Q: The target is a bacterial nucleotidyltransferase, or possibly one domain of it: MNHLEKLVRQYYQWRGYIVRGNVRVGALEQGGWSGELDIVAYHPYSDHLIHLEPSIDTHTWEEREIRFQRKFEAGRRYIHRDIFPWLAETTPLEQVAILVSATRRELGGGRVVSIDEFVDMVKEAVLRCGPLCRSAIPEEYDLLRTLQLALCGYRRVAAGKRESWNLIG

The starting binder is a nanobody: EVQLVESGGGLVQAGGSLGLSCSASGLTLSKYSVGWYRQAPGKQREFVARIFGSGFTFYADTVKGRFTISRDNAKNTVYLQMNSLKPEDTAVYYCSSRVSRSREYWGQGTLVTVSS

A model of the two together, with the target as the first chain:
Amino acid sequence: MNHLEKLVRQYYQWRGYIVRGNVRVGALEQGGWSGELDIVAYHPYSDHLIHLEPSIDTHTWEEREIRFQRKFEAGRRYIHRDIFPWLAETTPLEQVAILVSATRRELGGGRVVSIDEFVDMVKEAVLRCGPLCRSAIPEEYDLLRTLQLALCGYRRVAAGKRESWNLIG
Amino acid sequence: EVQLVESGGGLVQAGGSLGLSCSASGLTLSKYSVGWYRQAPGKQREFVARIFGSGFTFYADTVKGRFTISRDNAKNTVYLQMNSLKPEDTAVYYCSSRVSRSREYWGQGTLVTVSS
């Protein structure tokens, strides 16, 4: 599981989603699977179902279209059947590709969000927690907790002027 | 025309029990997700419980073990049984059902007051 995928998974888990990662779907009679989905998550509080495919690839948009069409079609076909069979088939599915750039906003029937846009959203949510000593993000979300420390500090109590210092290598 | 109507609210002492109902007209509740939400004065609306047509249920942590959501298909009604009530359970309770990606119906709400 790459670093981006881990961050996406931790974010949704922290936000109260039931998350399934790296799941194989559409079992074949001879063995093997029709597809593998990176992240599928459901939030019972808001009744929100989302399928996310994060990637740091540098492929052309044409190559991405083929790949993501397969991933997103597998999601549309199998998530309700294989991953969350207790959901009604009428539960809407949001599908998102998280890519290095978002010069195109649609891909394989899903929406495209850039990594920078996704990280900005995560940062906004983490900032609302404040300094780590006051309301620490749980230790199991180590990437988010480190981000909290970086953005909010450990015990920062008042806004002040930024101070510069030299790092020691 | 779709209407959801909550009923069963009232005043109850702490430690007591109260049953809420959500009845529908123009909509078959057993086909959809039905959720209960509540809003205390000056606070944001919060999730309480959800039931799916499959019978699967979810509860907010603050009510788990005390509240039970259920459905009576013959009466087209979803219930919220609330036991071991606490003053912090005081709120207006709403039921809601999502019937499509863009269409969600809400009731008018029923007030529950839990006194010490």

Where do they meet?

A: The site combines the target's strand residues Tyr42, Asp47 and Glu94 with loop residues in two stretches, Pro44 to Ser46 and Trp86 to Leu93. Numbering is sequential along each chain, with no antibody scheme. All structures and outcomes here are computed rather than measured, so real binding may differ. Each mutant is built on and compared with the reference, the best design so far.

Q: What happens to binding if we go with Y32L+F58M in the nanobody?

A: It is predicted to get much weaker. In CDR1, Tyr32 only grazes target Thr90, while Phe58 in CDR2 rests against target Ile18, Pro44 and Trp86. The mutant has no reliable placement. Losing the Phe58 ring seems the likelier cause, but the two replacements are not separated.

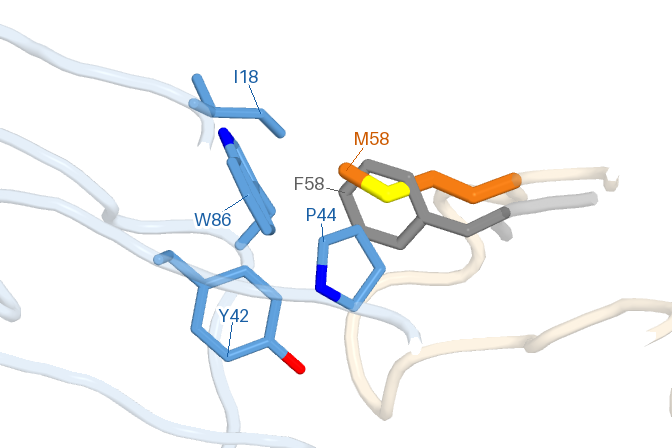
F58M near target Ile18, Tyr42, Pro44 and Trp86, with the old side chain gray, the new one orange and target residues blue. Throughout, dashed lines are the polar contacts of just the one model drawn; a bond that most other predictions lack is treated as absent in the text.

Q: Does S33G+S54D make this binder stickier?

A: No, it is modelled as far less sticky, with no convincing binding mode. Ser33 in CDR1 brushes target Asp47, and Ser54 in CDR2 lies against target Trp86, hydrogen-bonding to its backbone. Aspartate cannot donate a hydrogen bond as serine can, and glycine may loosen CDR1.

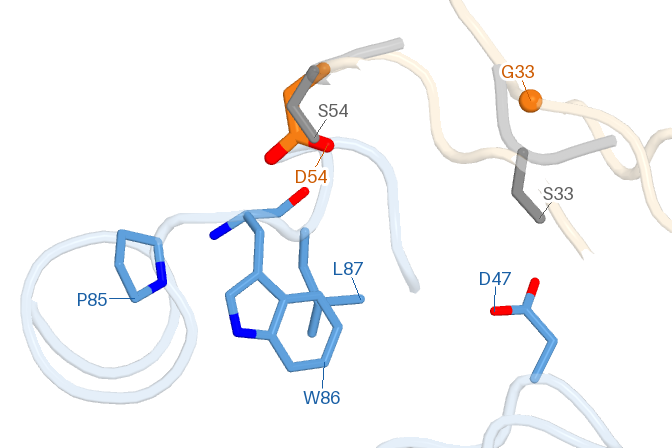
S33G+S54D overlaid on the reference pose, beside target Asp47, Pro85, Trp86 and Leu87.

Q: Is R50W worth synthesizing if my goal is tighter binding?

A: No, it is expected to bind far worse. Arg50 in CDR2 hydrogen-bonds to the backbone of target Pro44 and leans on Asp47. With tryptophan the pose becomes uncertain, perhaps because a rigid, neutral ring lacks arginine's reach and its positive charge beside that aspartate.

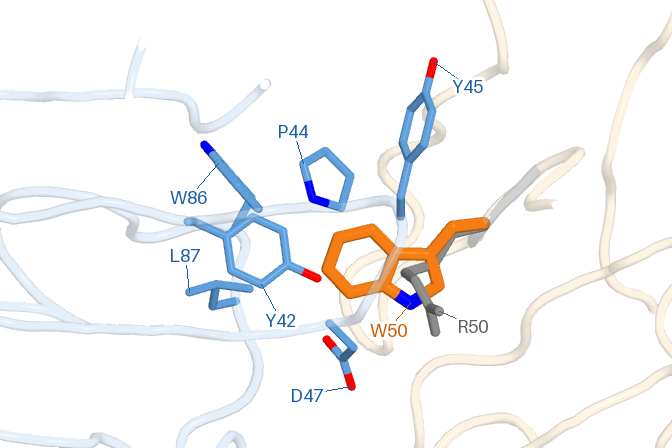
R50W overlaid on the reference pose, near target Pro44, Tyr45, Asp47 and Trp86.

Q: What happens to binding with R98Y?

A: Predicted binding falls sharply. Arg98 in CDR3 forms a salt bridge with target Asp47 and sits against Pro92. Tyrosine cannot supply that charge pair, which may be why the mutant has no dependable pose.

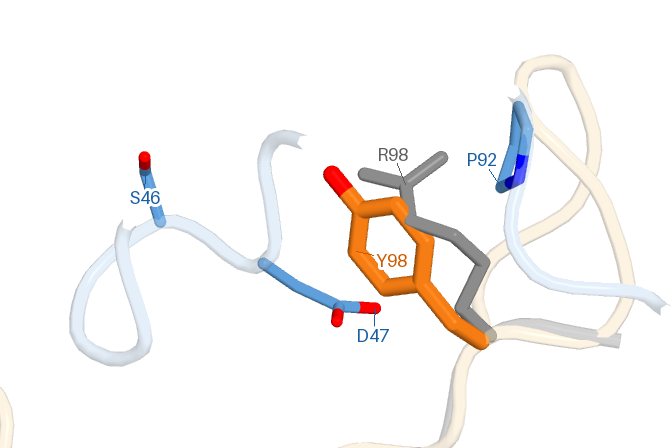
R98Y overlaid on the reference pose, beside target Ser46, Asp47 and Pro92.

Q: Does S33A+F56L make it stickier?

A: No, less sticky in the prediction. Position 33 trades a faint contact with target Asp47 for one with Ala88. Leu56 in CDR2 still meets target Trp86, as Phe56 does, but binder Ser54 loses its hydrogen bond to that residue's backbone. Either replacement might shift the fit.

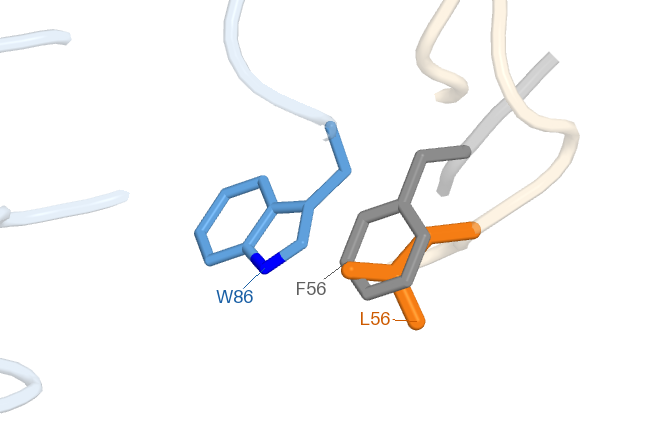
F56L beside target Trp86.

Q: Is F58A worth making for tighter binding?

A: No, its computed binding is far worse, and its placement is unclear. Alanine removes the ring that spans target Ile18, Pro44 and Trp86. Because this replacement comes alone, it suggests that covering this hydrophobic patch matters.

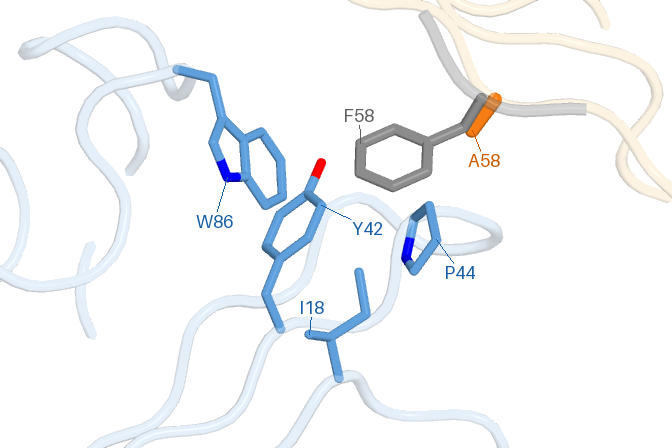
F58A near target Ile18, Tyr42, Pro44 and Trp86.

Q: What happens if we go with S33R+F56I?

A: Binding is expected to weaken greatly, and no trustworthy pose emerges. Arginine could in principle pair with target Asp47, but it may be too long for serine's space. Isoleucine also takes an aromatic partner away from target Trp86, so either could be responsible.

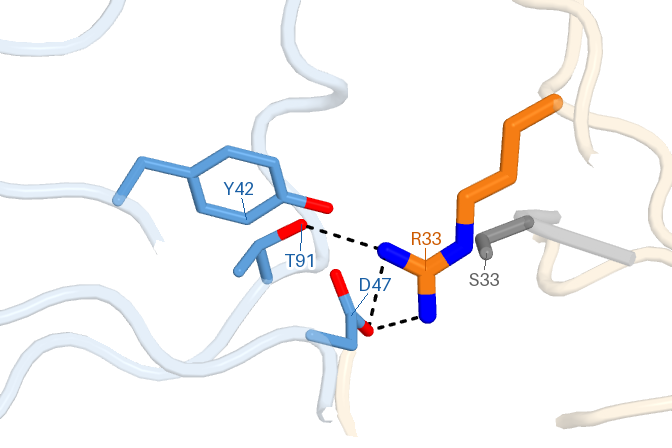
S33R near target Tyr42, Asp47 and Thr91.

Q: Is the binder stickier with F56T+F58N?

A: No, it is predicted to be much less sticky and cannot be placed with confidence. Both CDR2 rings contact target Trp86, and Phe58 also covers Ile18 and Pro44. Smaller polar side chains probably match that greasy surface poorly.

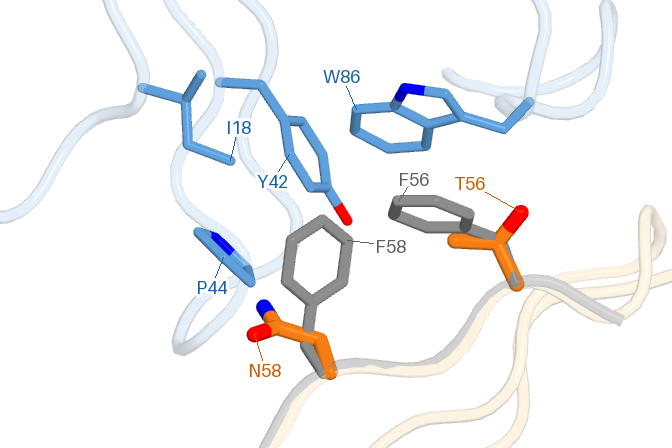
F56T+F58N overlaid on the reference pose, near target Ile18, Tyr42, Pro44 and Trp86.

Q: Is L29F+R103L worth synthesizing?

A: Yes, likely: it is predicted to bind better and becomes the reference. Neither position 29 in CDR1 nor 103 in CDR3 keeps a consistent target contact, before or after. Binder Arg98 does gain a hydrogen bond to the backbone of target Ser46. The loops may settle differently, but the contacts do not show how, or which replacement helps.

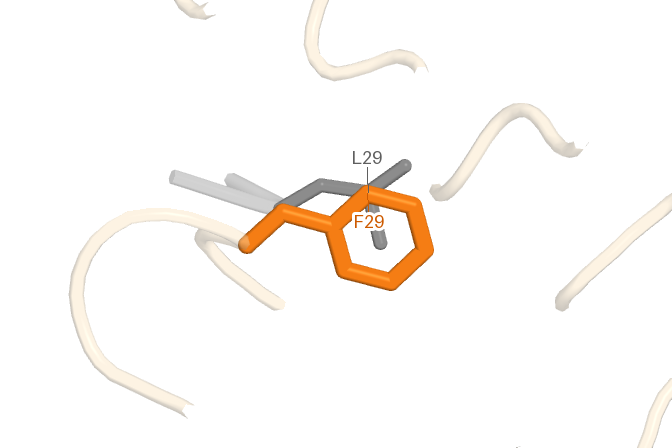
L29F, with no target residue close enough to be drawn.

Q: With those two carried forward, what does F56G do to binding?

A: Modelled binding gets much weaker. Phe56 lies against target Trp86, whereas glycine holds no lasting contact. The lost packing is a plausible cause, perhaps along with a floppier CDR2.

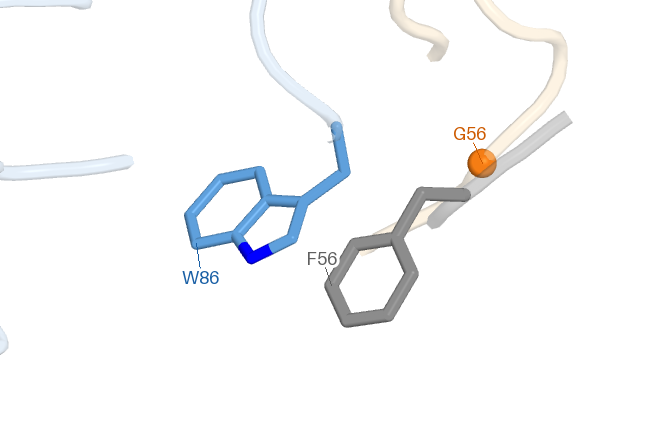
F56G beside target Trp86.

Q: Does S33Y make it stickier?

A: No, it is computed to be far less sticky, with no settled pose. In this reference, Ser33 hydrogen-bonds to target Asp47. Tyrosine also has a hydroxyl, but carries it at the end of a ring that probably crowds the site.

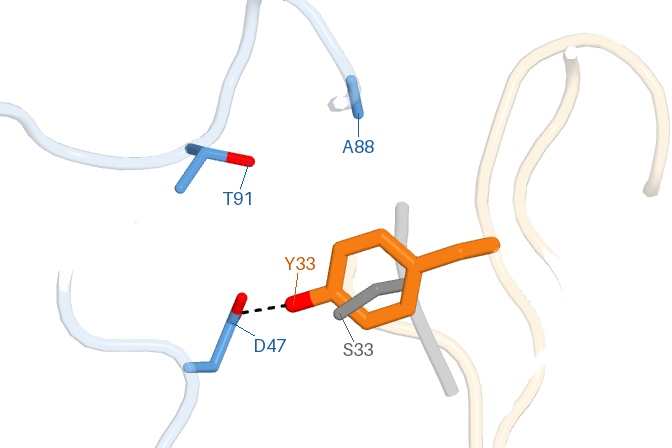
S33Y near target Asp47, Ala88 and Thr91.

Q: Would S33N be worth synthesizing?

A: Yes, likely: predicted binding is far better, and it becomes the reference. Asn33 keeps a hydrogen bond to target Asp47, nestles against it, and adds bonds to Thr91 and the Ala88 backbone. Its compact amide can both donate and accept, which seems to suit bridging the two stretches of the site.

Elsewhere, binder Arg50 gains a bond to the target's Tyr45 backbone, and Ser54 gains a backbone-to-backbone bond with target Trp86. Binder Phe58 leaves target Ile18 and Trp86 and picks up Tyr45.

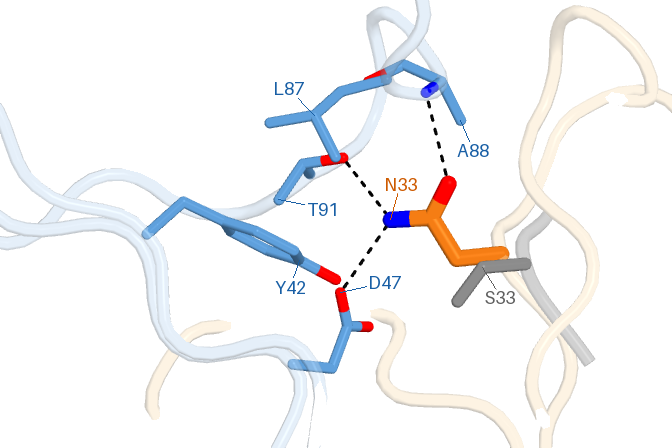
S33N among target Tyr42, Asp47, Leu87, Ala88 and Thr91.

Q: What happens to binding if we add R50Y?

A: It is predicted to drop steeply, leaving the pose unresolved. Arg50 now bonds to the backbones of target Pro44 and Tyr45 while lying against Asp47. As with tryptophan, an aromatic ring seems unable to stand in for arginine's charged, hydrogen-donating tip.

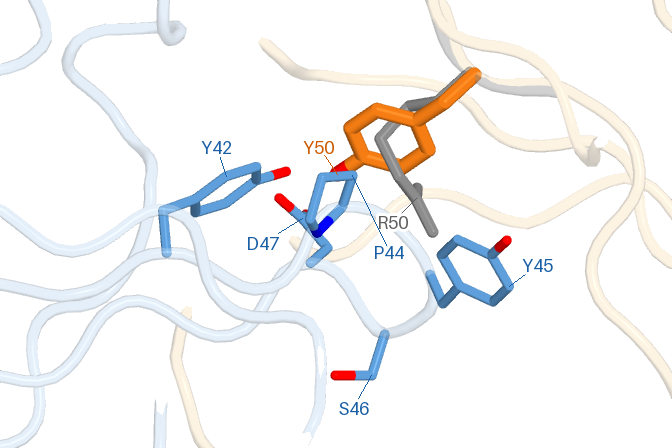
R50Y overlaid on the reference pose, near target Pro44, Tyr45, Ser46 and Asp47.

Q: Does K31T+N33S make the binder stickier?

A: No, it is expected to be much less sticky. In CDR1, the backbone of Lys31 bonds to target Thr90, whereas Thr31 merely skims Ala88. Ser33 loses asparagine's hydrogen bonds and only grazes target Asp47 and Ala88. The changes at binder Arg50, Ser54 and Phe58 that came with Asn33 also reverse. That points to N33S, though K31T may contribute.

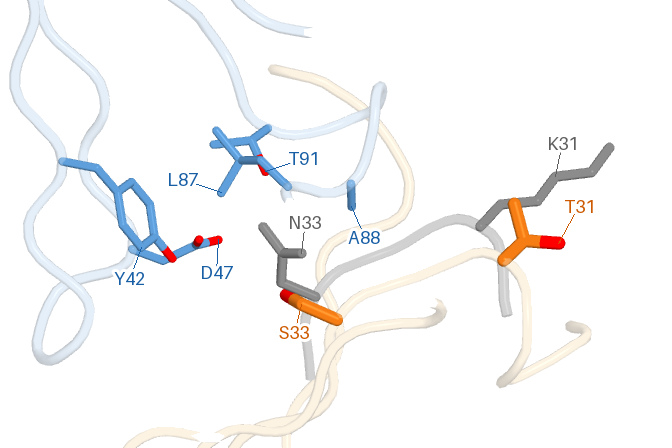
K31T+N33S near target Tyr42, Asp47, Leu87, Ala88 and Thr91.

Q: Is F52L+G53N worth making?

A: No, it is predicted to bind worse. In CDR2, Leu52 keeps phenylalanine's contacts with target Trp86 and Leu87 but loses Tyr42. Asn53 presses on target Ala88, where glycine lightly touches Trp86 through Ala88. Binder Asn33 loses its bond to Ala88, Ser54 loses its backbone-to-backbone bond, and Phe58 trades target Tyr45 for Ile18 and Tyr42. Either replacement might unsettle the surrounding network.

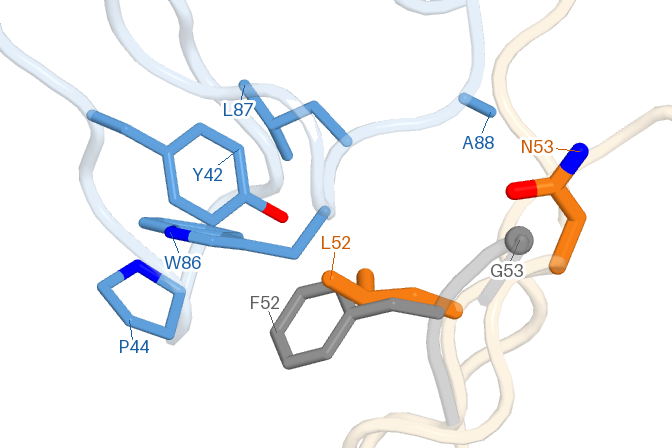
F52L+G53N near target Tyr42, Pro44, Trp86, Leu87 and Ala88.

Q: Where does that leave the reference?

A: The best design overall carries L29F+S33N+R103L. It has a confidently modelled interface and is predicted to bind far better than the start. Its sequence is: EVQLVESGGGLVQAGGSLGLSCSASGLTFSKYNVGWYRQAPGKQREFVARIFGSGFTFYADTVKGRFTISRDNAKNTVYLQMNSLKPEDTAVYYCSSRVSRSLEYWGQGTLVTVSS

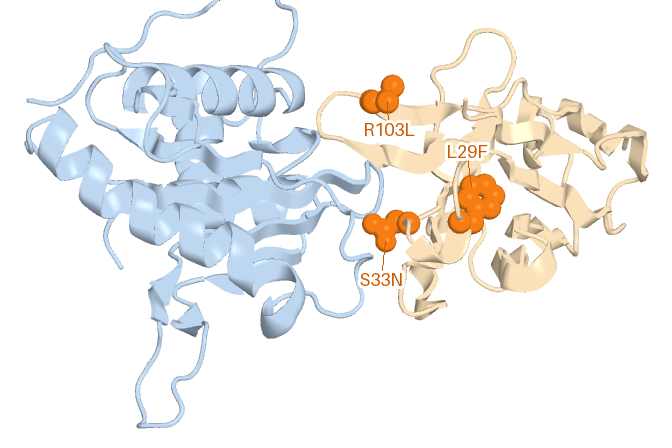
The whole final complex, with the target pale blue, the binder pale orange and the L29F+S33N+R103L side chains as orange spheres.

Q: What does this target want from a binder?

A: The predictions favor a polar network around target Asp47, flanked by aromatic packing. At binder position 33 they prefer asparagine, linking target Asp47, Ala88 and Thr91. They favor arginine at 50, bonding to the target's Pro44 and Tyr45 backbones, and at 98, which in the final design bonds to the Ser46 and Asp47 backbones.

They also favor phenylalanine at 56 against target Trp86, and at 58 against Pro44 and Tyr45. Keeping binder Phe52, Gly53 and Ser54 beside the target's Trp86 loop looks sensible, as does including Phe29 and Leu103, though that evidence comes only from paired replacements.

The predictions argue against bulky side chains at 33, aromatic rings in place of either arginine, and small or polar residues at 56 and 58.